# Designing a minibinder against a stress-response A/B barrel protein

The binder covers a mostly helical surface of its target, a stress-response A/B barrel domain-containing protein from leotiomyceta. This surface offers a nonpolar patch of alanine and isoleucine, with a lysine and an aspartate at one end and a histidine and an arginine toward the other.

Target sequence: MPVYHIVLFRLKEGVTPAQLSAFSETAKGMVGKIPGLISLECGKPLPICLPRAHGFDMGLVAVLEKSDTVATYAIHPAHLEVHKLREELCDETLAYDLEF

Starting binder, 84 residues: SRADRLLARFKEVIARAGMDHLTVAILPEGDNLLVYIFEQDDMGDDAPDDVYVLKLSSPPTDAEILAILRRAARELEEMRRRRQ

Predicted structure:
Amino acid sequence: MPVYHIVLFRLKEGVTPAQLSAFSETAKGMVGKIPGLISLECGKPLPICLPRAHGFDMGLVAVLEKSDTVATYAIHPAHLEVHKLREELCDETLAYDLEF
Amino acid sequence: SRADRLLARFKEVIARAGMDHLTVAILPEGDNLLVYIFEQDDMGDDAPDDVYVLKLSSPPTDAEILAILRRAARELEEMRRRRQ
Repeated sequence: MPVYHIVLFRLKEGVTPAQLSAFSETAKGMVGKIPGLISLECGKPLPICLPRAHGFDMGLVAVLEKSDTVATYAIHPAHLEVHKLREELCDETLAYDLEF
Repeated sequence: SRADRLLARFKEVIARAGMDHLTVAILPEGDNLLVYIFEQDDMGDDAPDDVYVLKLSSPPTDAEILAILRRAARELEEMRRRRQ
């Protein structure tokens, strides 16, 4: 069964649009590098969501081929690069994987 | 694929041996397979801190898979201990 890999981020104070653009481009660039990573999108929540977003102000949804792909994704060098950027830019993340 | 079939065998041995605290990923590298083993609890929200890695040039037996998993478990416990 394929998987939605869902991550919500709380950005650190002072993160610039250029930093977010670089993060987004690096994250999207994982598609084609990680076996079983089908697609990935990331962006900011719609303004109407902000009062209920609990401070999460950036989100990512990846489509993975199957549940086994979660482990592959986690250890892949391309994802480790994104992980380093996440640590620089984010105070907290919330991750959720669901099969569909 | 060859990696997918080996992964299925690792998962079967994990289940049979009661080692469900371990997670495995397998990637091809040329004619070889790279096996990554880490503790499920070490995933945090993103990626493991400690990973046991080995390269396989030929298919292991189930007994060899079990030995690999036991060695990986021991090595990962030592890595965690040093981190603390």

The binder's first helix meets target K66 and D68, two strands lie against target A71 and I75, and a loop reaches target H83, R86 and T93. All replacements are in the binder, and residues belong to it unless marked as the target's. The structures are computed, and every statement about binding is a prediction from a modeled interface, not a measurement.

## Mutant 1

The replacements are K to E at position 11, A to L at position 25 and F to Y at position 38. K11 forms a salt bridge with target D68, while A25 and F38 rest against target A71 and I75. The mutant is predicted to bind much more weakly than the starting design. No reliable pose emerges; charge repulsion and crowding are both plausible causes.

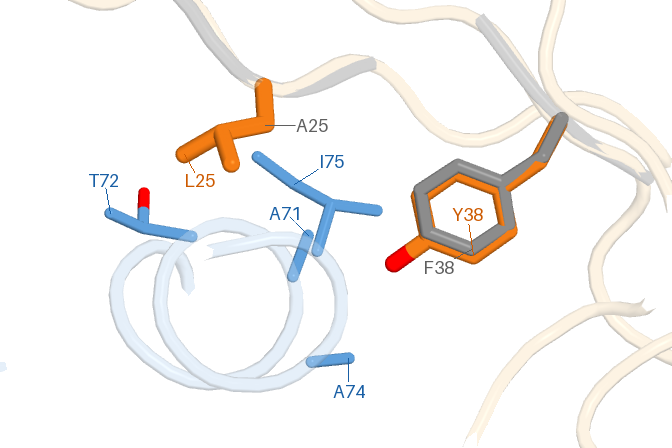
Replacements at positions 25 and 38, overlaid on the earlier pose near target A71 and I75, with old side chains gray, new ones orange and target residues blue. Only one of the repeated predictions is pictured each time, with dashes for its possible hydrogen bonds; the text goes by what most predictions agree on, which may be fewer bonds.

## Mutant 2

Here F to M at position 38 accompanies A to N at position 47. F38 covers target A71 and I75, and A47 touches target H83. The pair is predicted to weaken binding. N47 hydrogen-bonds to target H83 and D46 gains target H5, but M38 loses target A71 and D46 loses its salt bridge to target R86. The losses apparently outweigh the gains.

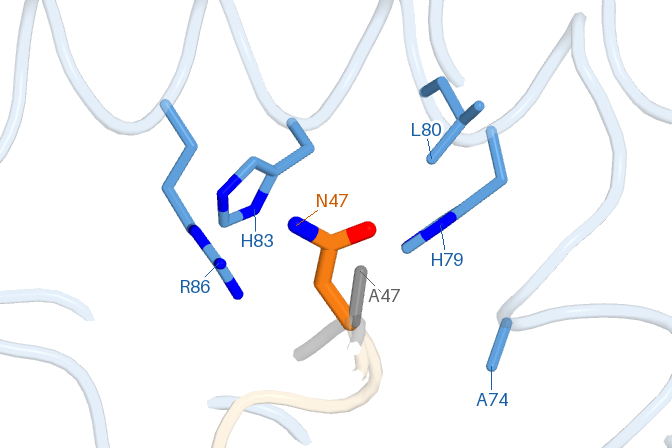
A to N at position 47, near target H79, L80 and H83.

## Mutant 3

This mutant combines A to E at position 15, a helix site without lasting target contact, and D to G at position 45, where the loop aspartate hydrogen-bonds to target T93. Predicted binding is about unchanged. Neither new residue holds a contact, suggesting that this hydrogen bond is dispensable.

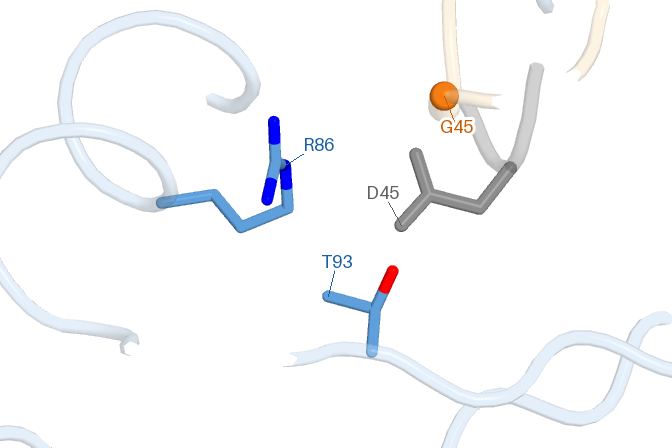
D to G at position 45, near target R86 and T93.

## Mutant 4

The replacements are Y to L at position 36 and D to E at position 45. On the second strand, Y36 leans on target I75, while D45 bonds to target T93. Binding is predicted to weaken greatly, and the binder's placement becomes uncertain. Since position 45 tolerates glycine, the lost aromatic ring is a suspect, although the longer glutamate could also interfere.

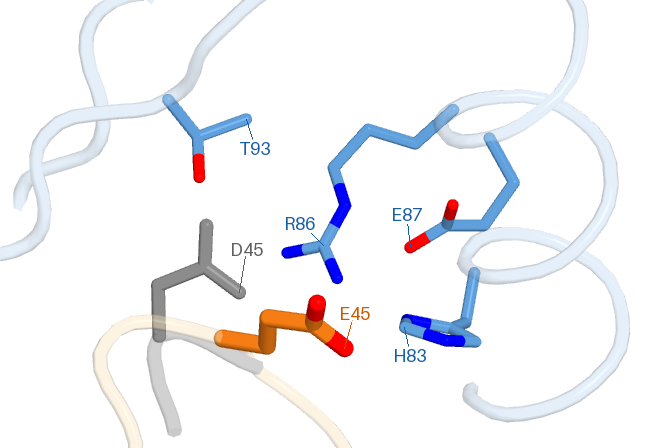
D to E at position 45, near target R86, E87 and T93.

## Mutant 5

Three loop sites change: D to G at position 45, A to V at position 47 and S to D at position 57. D45 contacts target T93, A47 contacts target H83, and S57 has no steady partner. The mutant is predicted to bind about as tightly as the starting design. V47 reaches both target L80 and H83, and G45 grazes target H83 and R86, without evident net benefit.

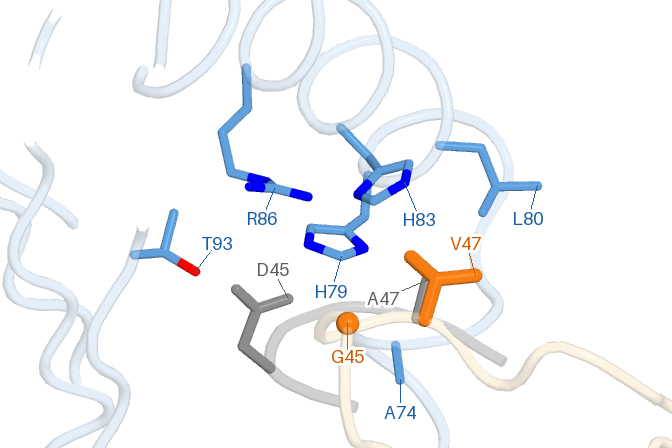
A to V at position 47 and D to G at position 45, near target L80, H83 and R86.

## Mutant 6

Next come D to L at position 4, D to V at position 45 and A to L at position 47. D4 forms a salt bridge with target K66; the other two meet target T93 and H83, respectively. The set is predicted to impair binding severely. With no dependable pose, the lost charge pair and the bulkier nonpolar loop both remain possible explanations.

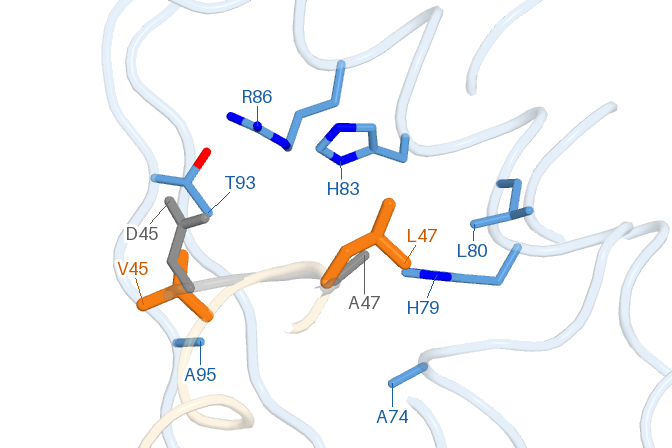
A to L at position 47 and D to V at position 45, near target L80, H83 and T93.

## Mutant 7

This mutant carries L to M at position 27, Y to W at position 36 and V to I at position 51. L27 touches target P35, Y36 rests on target I75, and V51 just brushes that isoleucine. It is predicted to bind far more weakly and cannot be placed reliably. Nonpolar character is retained, so shape may be the problem.

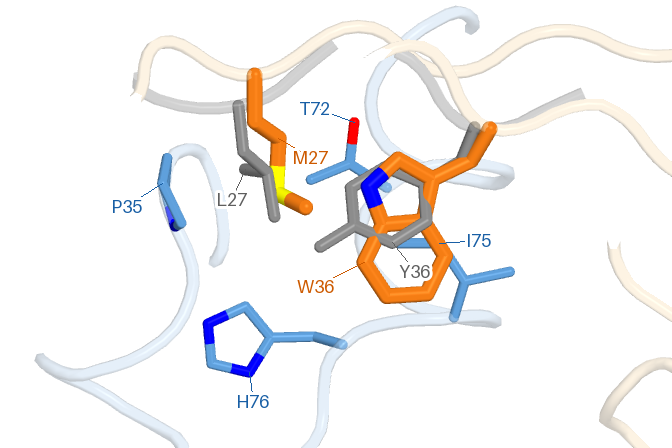
L to M at position 27 and Y to W at position 36, near target P35 and I75.

## Mutant 8

The replacements are K to Y at position 11 and D to H at position 45, whose original partners are target D68 and T93, respectively. Together they are predicted to weaken binding sharply. Y11 finds no steady contact, while H45 makes backbone hydrogen bonds with target H83 and R86. The missing salt bridge is a likely cost, consistent with mutant 1, though neither mutant isolates it.

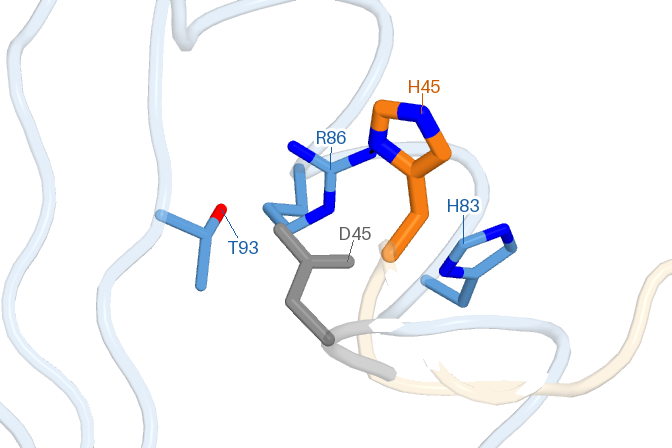
D to H at position 45, near target H83, R86 and T93.

## Mutant 9

Y to G at position 36 comes with D to P at position 45 and D to S at position 46. Y36 contacts target I75 and D45 target T93; D46 hydrogen-bonds to target H83 and pairs with target R86. Much weaker binding is predicted, without a trustworthy pose. Removing a ring, constraining the loop and deleting a salt bridge could each contribute.

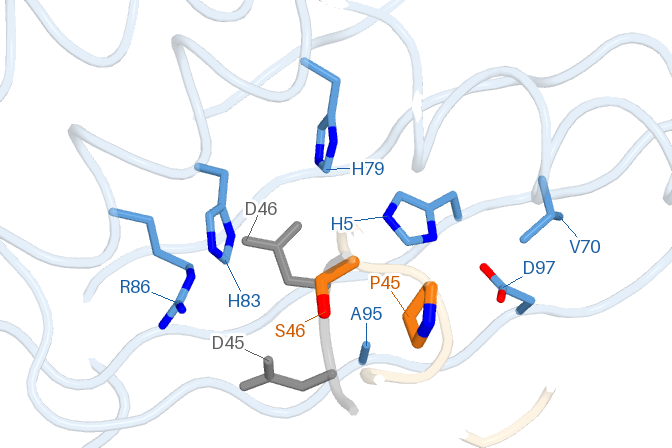
D to S at position 46 and D to P at position 45, overlaid on the earlier pose near target H79, H83 and R86.

## Mutant 10

The replacements are Y to F at position 36, F to N at position 38 and D to N at position 46. Both original rings cover target I75, and D46 engages target H83 and R86. This combination is predicted to impair binding greatly. Its contacts are uncertain, but asparagine probably suits the nonpolar patch poorly and cannot supply aspartate's charge.

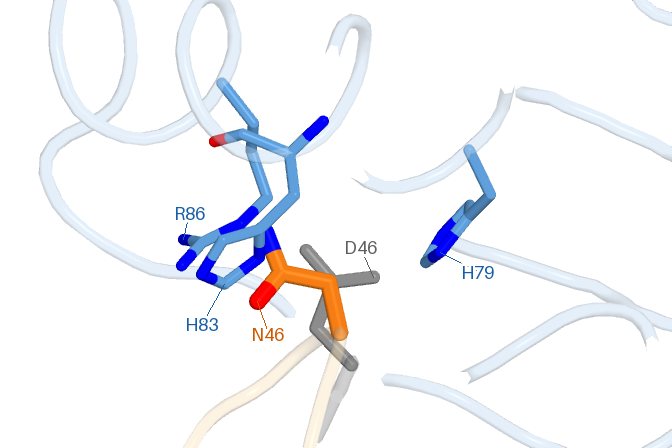
D to N at position 46, overlaid on the earlier pose near target H79, H83 and R86.

## Mutant 11

Here the binder takes L to Q at position 27, D to S at position 45 and P to N at position 48. L27 meets target P35, D45 target T93, and P48 target A74 and I75. The mutant is predicted to bind much more weakly. No clear pose results, perhaps because two nonpolar contact residues become polar.

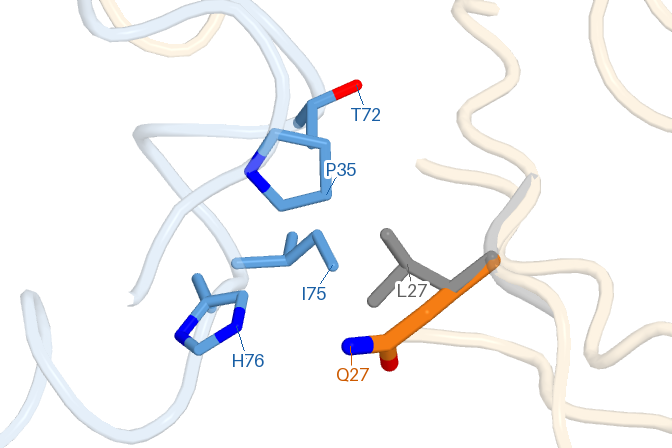
L to Q at position 27, overlaid on the earlier pose near target P35, I75 and H76.

## Mutant 12

L to Y at position 27 joins D to Q at position 45, changing the partners of target P35 and T93. The pair is predicted to weaken binding greatly, leaving the pose unresolved. Position 27 may need leucine's particular shape, but methionine, glutamine and tyrosine each appear there only alongside other replacements.

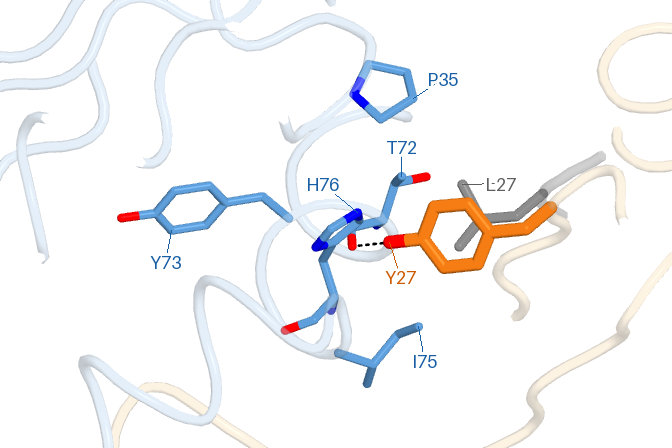
L to Y at position 27, near target P35, I75 and H76.

## Mutant 13

The starting design, still the best design so far, receives G to D at position 44, D to G at position 45 and A to V at position 47. G44 has no steady partner, while D45 and A47 meet target T93 and H83. This mutant is predicted to bind much more tightly, and all three replacements are carried forward.

D44 lies against target H83 and forms a salt bridge with target R86, despite the nearby negative charge of target E87. V47 touches target L80 and H83. Elsewhere, D46 gains a hydrogen bond to target H5 and V51 settles against target I75, while M43 leaves target A74. Mutant 5 shares G45 and V47 without benefit, so D44 is probably decisive, at least beside those two.

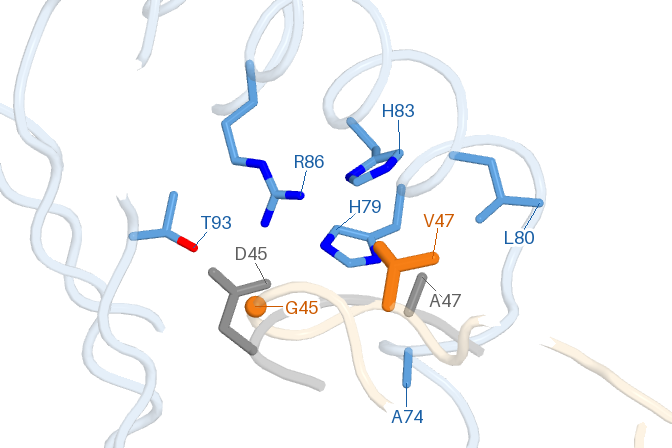
A to V at position 47 and D to G at position 45, near target L80, H83 and R86.

## Mutant 14

The first strand takes T to V at position 23 and A to I at position 25. T23 grazes target A71, and A25 sits against target A71 and I75. Compared with mutant 13, binding is predicted to be far weaker, with no reliable pose. As in mutant 1, a larger residue at position 25 may hold the strand away from the target helix.

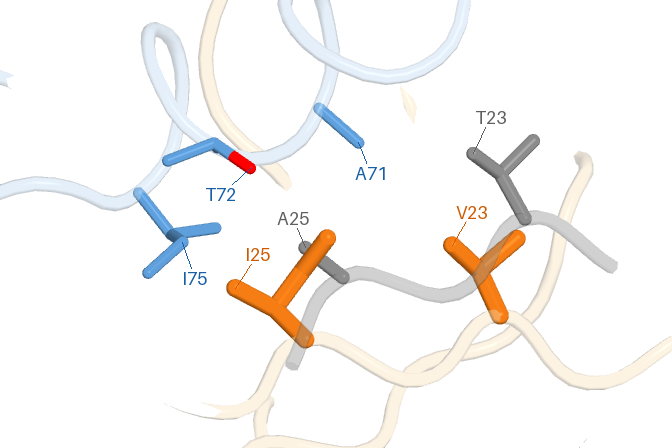
A to I at position 25 and T to V at position 23, near target A71, T72 and I75.

## Mutant 15

Q to A at position 40 and S to D at position 57 alter loop residues that lack lasting target contacts. Predicted binding stays about level with mutant 13. The new residues also find no partners, which likely explains the result, and neither is kept.

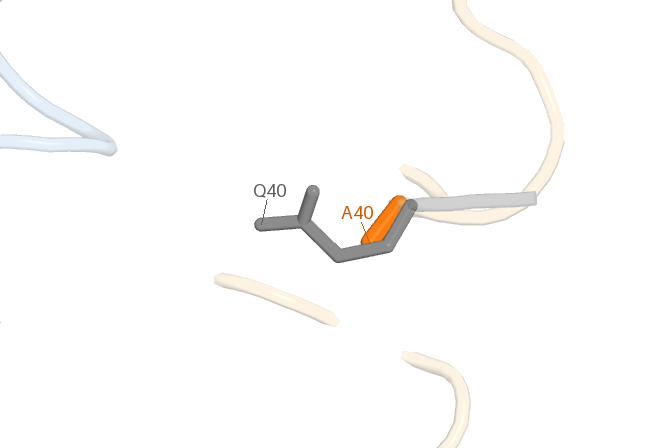
Q to A at position 40, with no target residue close enough to draw.

## Mutant 16

The replacements are D to R at position 49, which has no steady contact, and V to T at position 51, which rests on target I75. They are predicted to improve binding over mutant 13, making this the best design so far, and both are kept. R49 has no lasting partner, T51 only brushes target I75, and L27 gains contact with that isoleucine. These contacts do not clearly explain the gain.

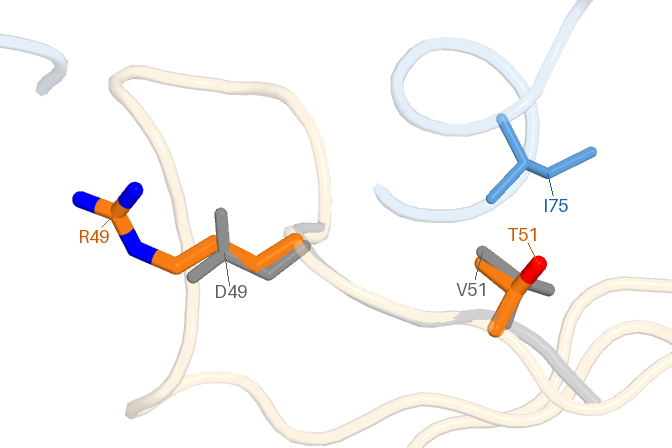
V to T at position 51 and D to R at position 49, with target I75.

## Mutant 17

D to R at position 44 is paired with G to D at position 45. D44 contacts target H83 and R86, while G45 skims target T93 and A95. The mutant is predicted to bind more weakly than mutant 16. R44 forms a salt bridge with target E87 but sits near target R86. D45 pairs with target R86 and bonds to target T93, but approaches target E87. Each attraction thus brings a repulsion, which, with the lost packing against target H83, may explain the decline.

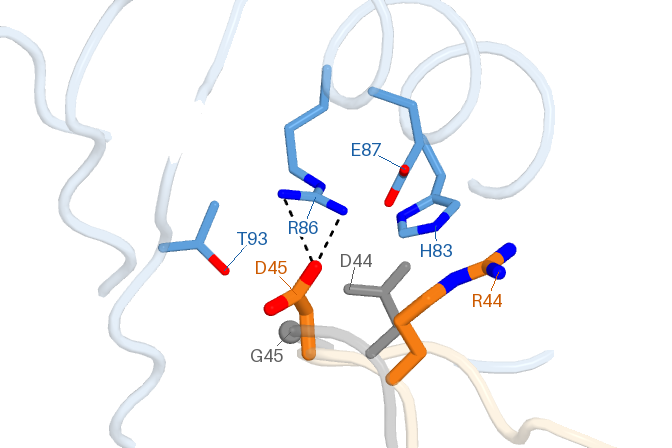
D to R at position 44 and G to D at position 45, near target H83, R86, E87 and T93.

## What this target wants from a binder

The best design overall is mutant 16, predicted to bind much more tightly than the starting design. Its new residues are D44, G45, V47, R49 and T51.

Final sequence: SRADRLLARFKEVIARAGMDHLTVAILPEGDNLLVYIFEQDDMDGDVPRDTYVLKLSSPPTDAEILAILRRAARELEEMRRRRQ

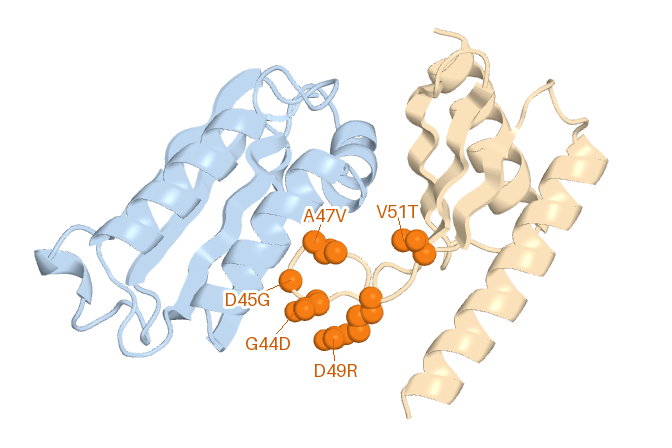
The final complex, with the target pale blue, the binder pale orange and side chains that differ from the start as orange spheres.

The predictions favor a closely fitted nonpolar face over target A71, A74 and I75: a small alanine at position 25, leucine at 27, aromatic rings at 36 and 38, and proline at 48. Beside it, L7 and a positive K11 engage target D68. These preferences are inferred from combined replacements.

In the loop, the predictions favor an aspartate at position 44 facing target R86, glycine at 45, and valine at 47 against target L80 and H83. The aspartate at 46 hydrogen-bonds to target H5 and H79 in the final model. R49 and T51 are favored as a pair, for unclear reasons.

The same predictions argue against enlarging position 25, reshaping the nonpolar face or making it polar, removing the charge at position 11 or 46, and placing arginine at 44 with the acid shifted to 45.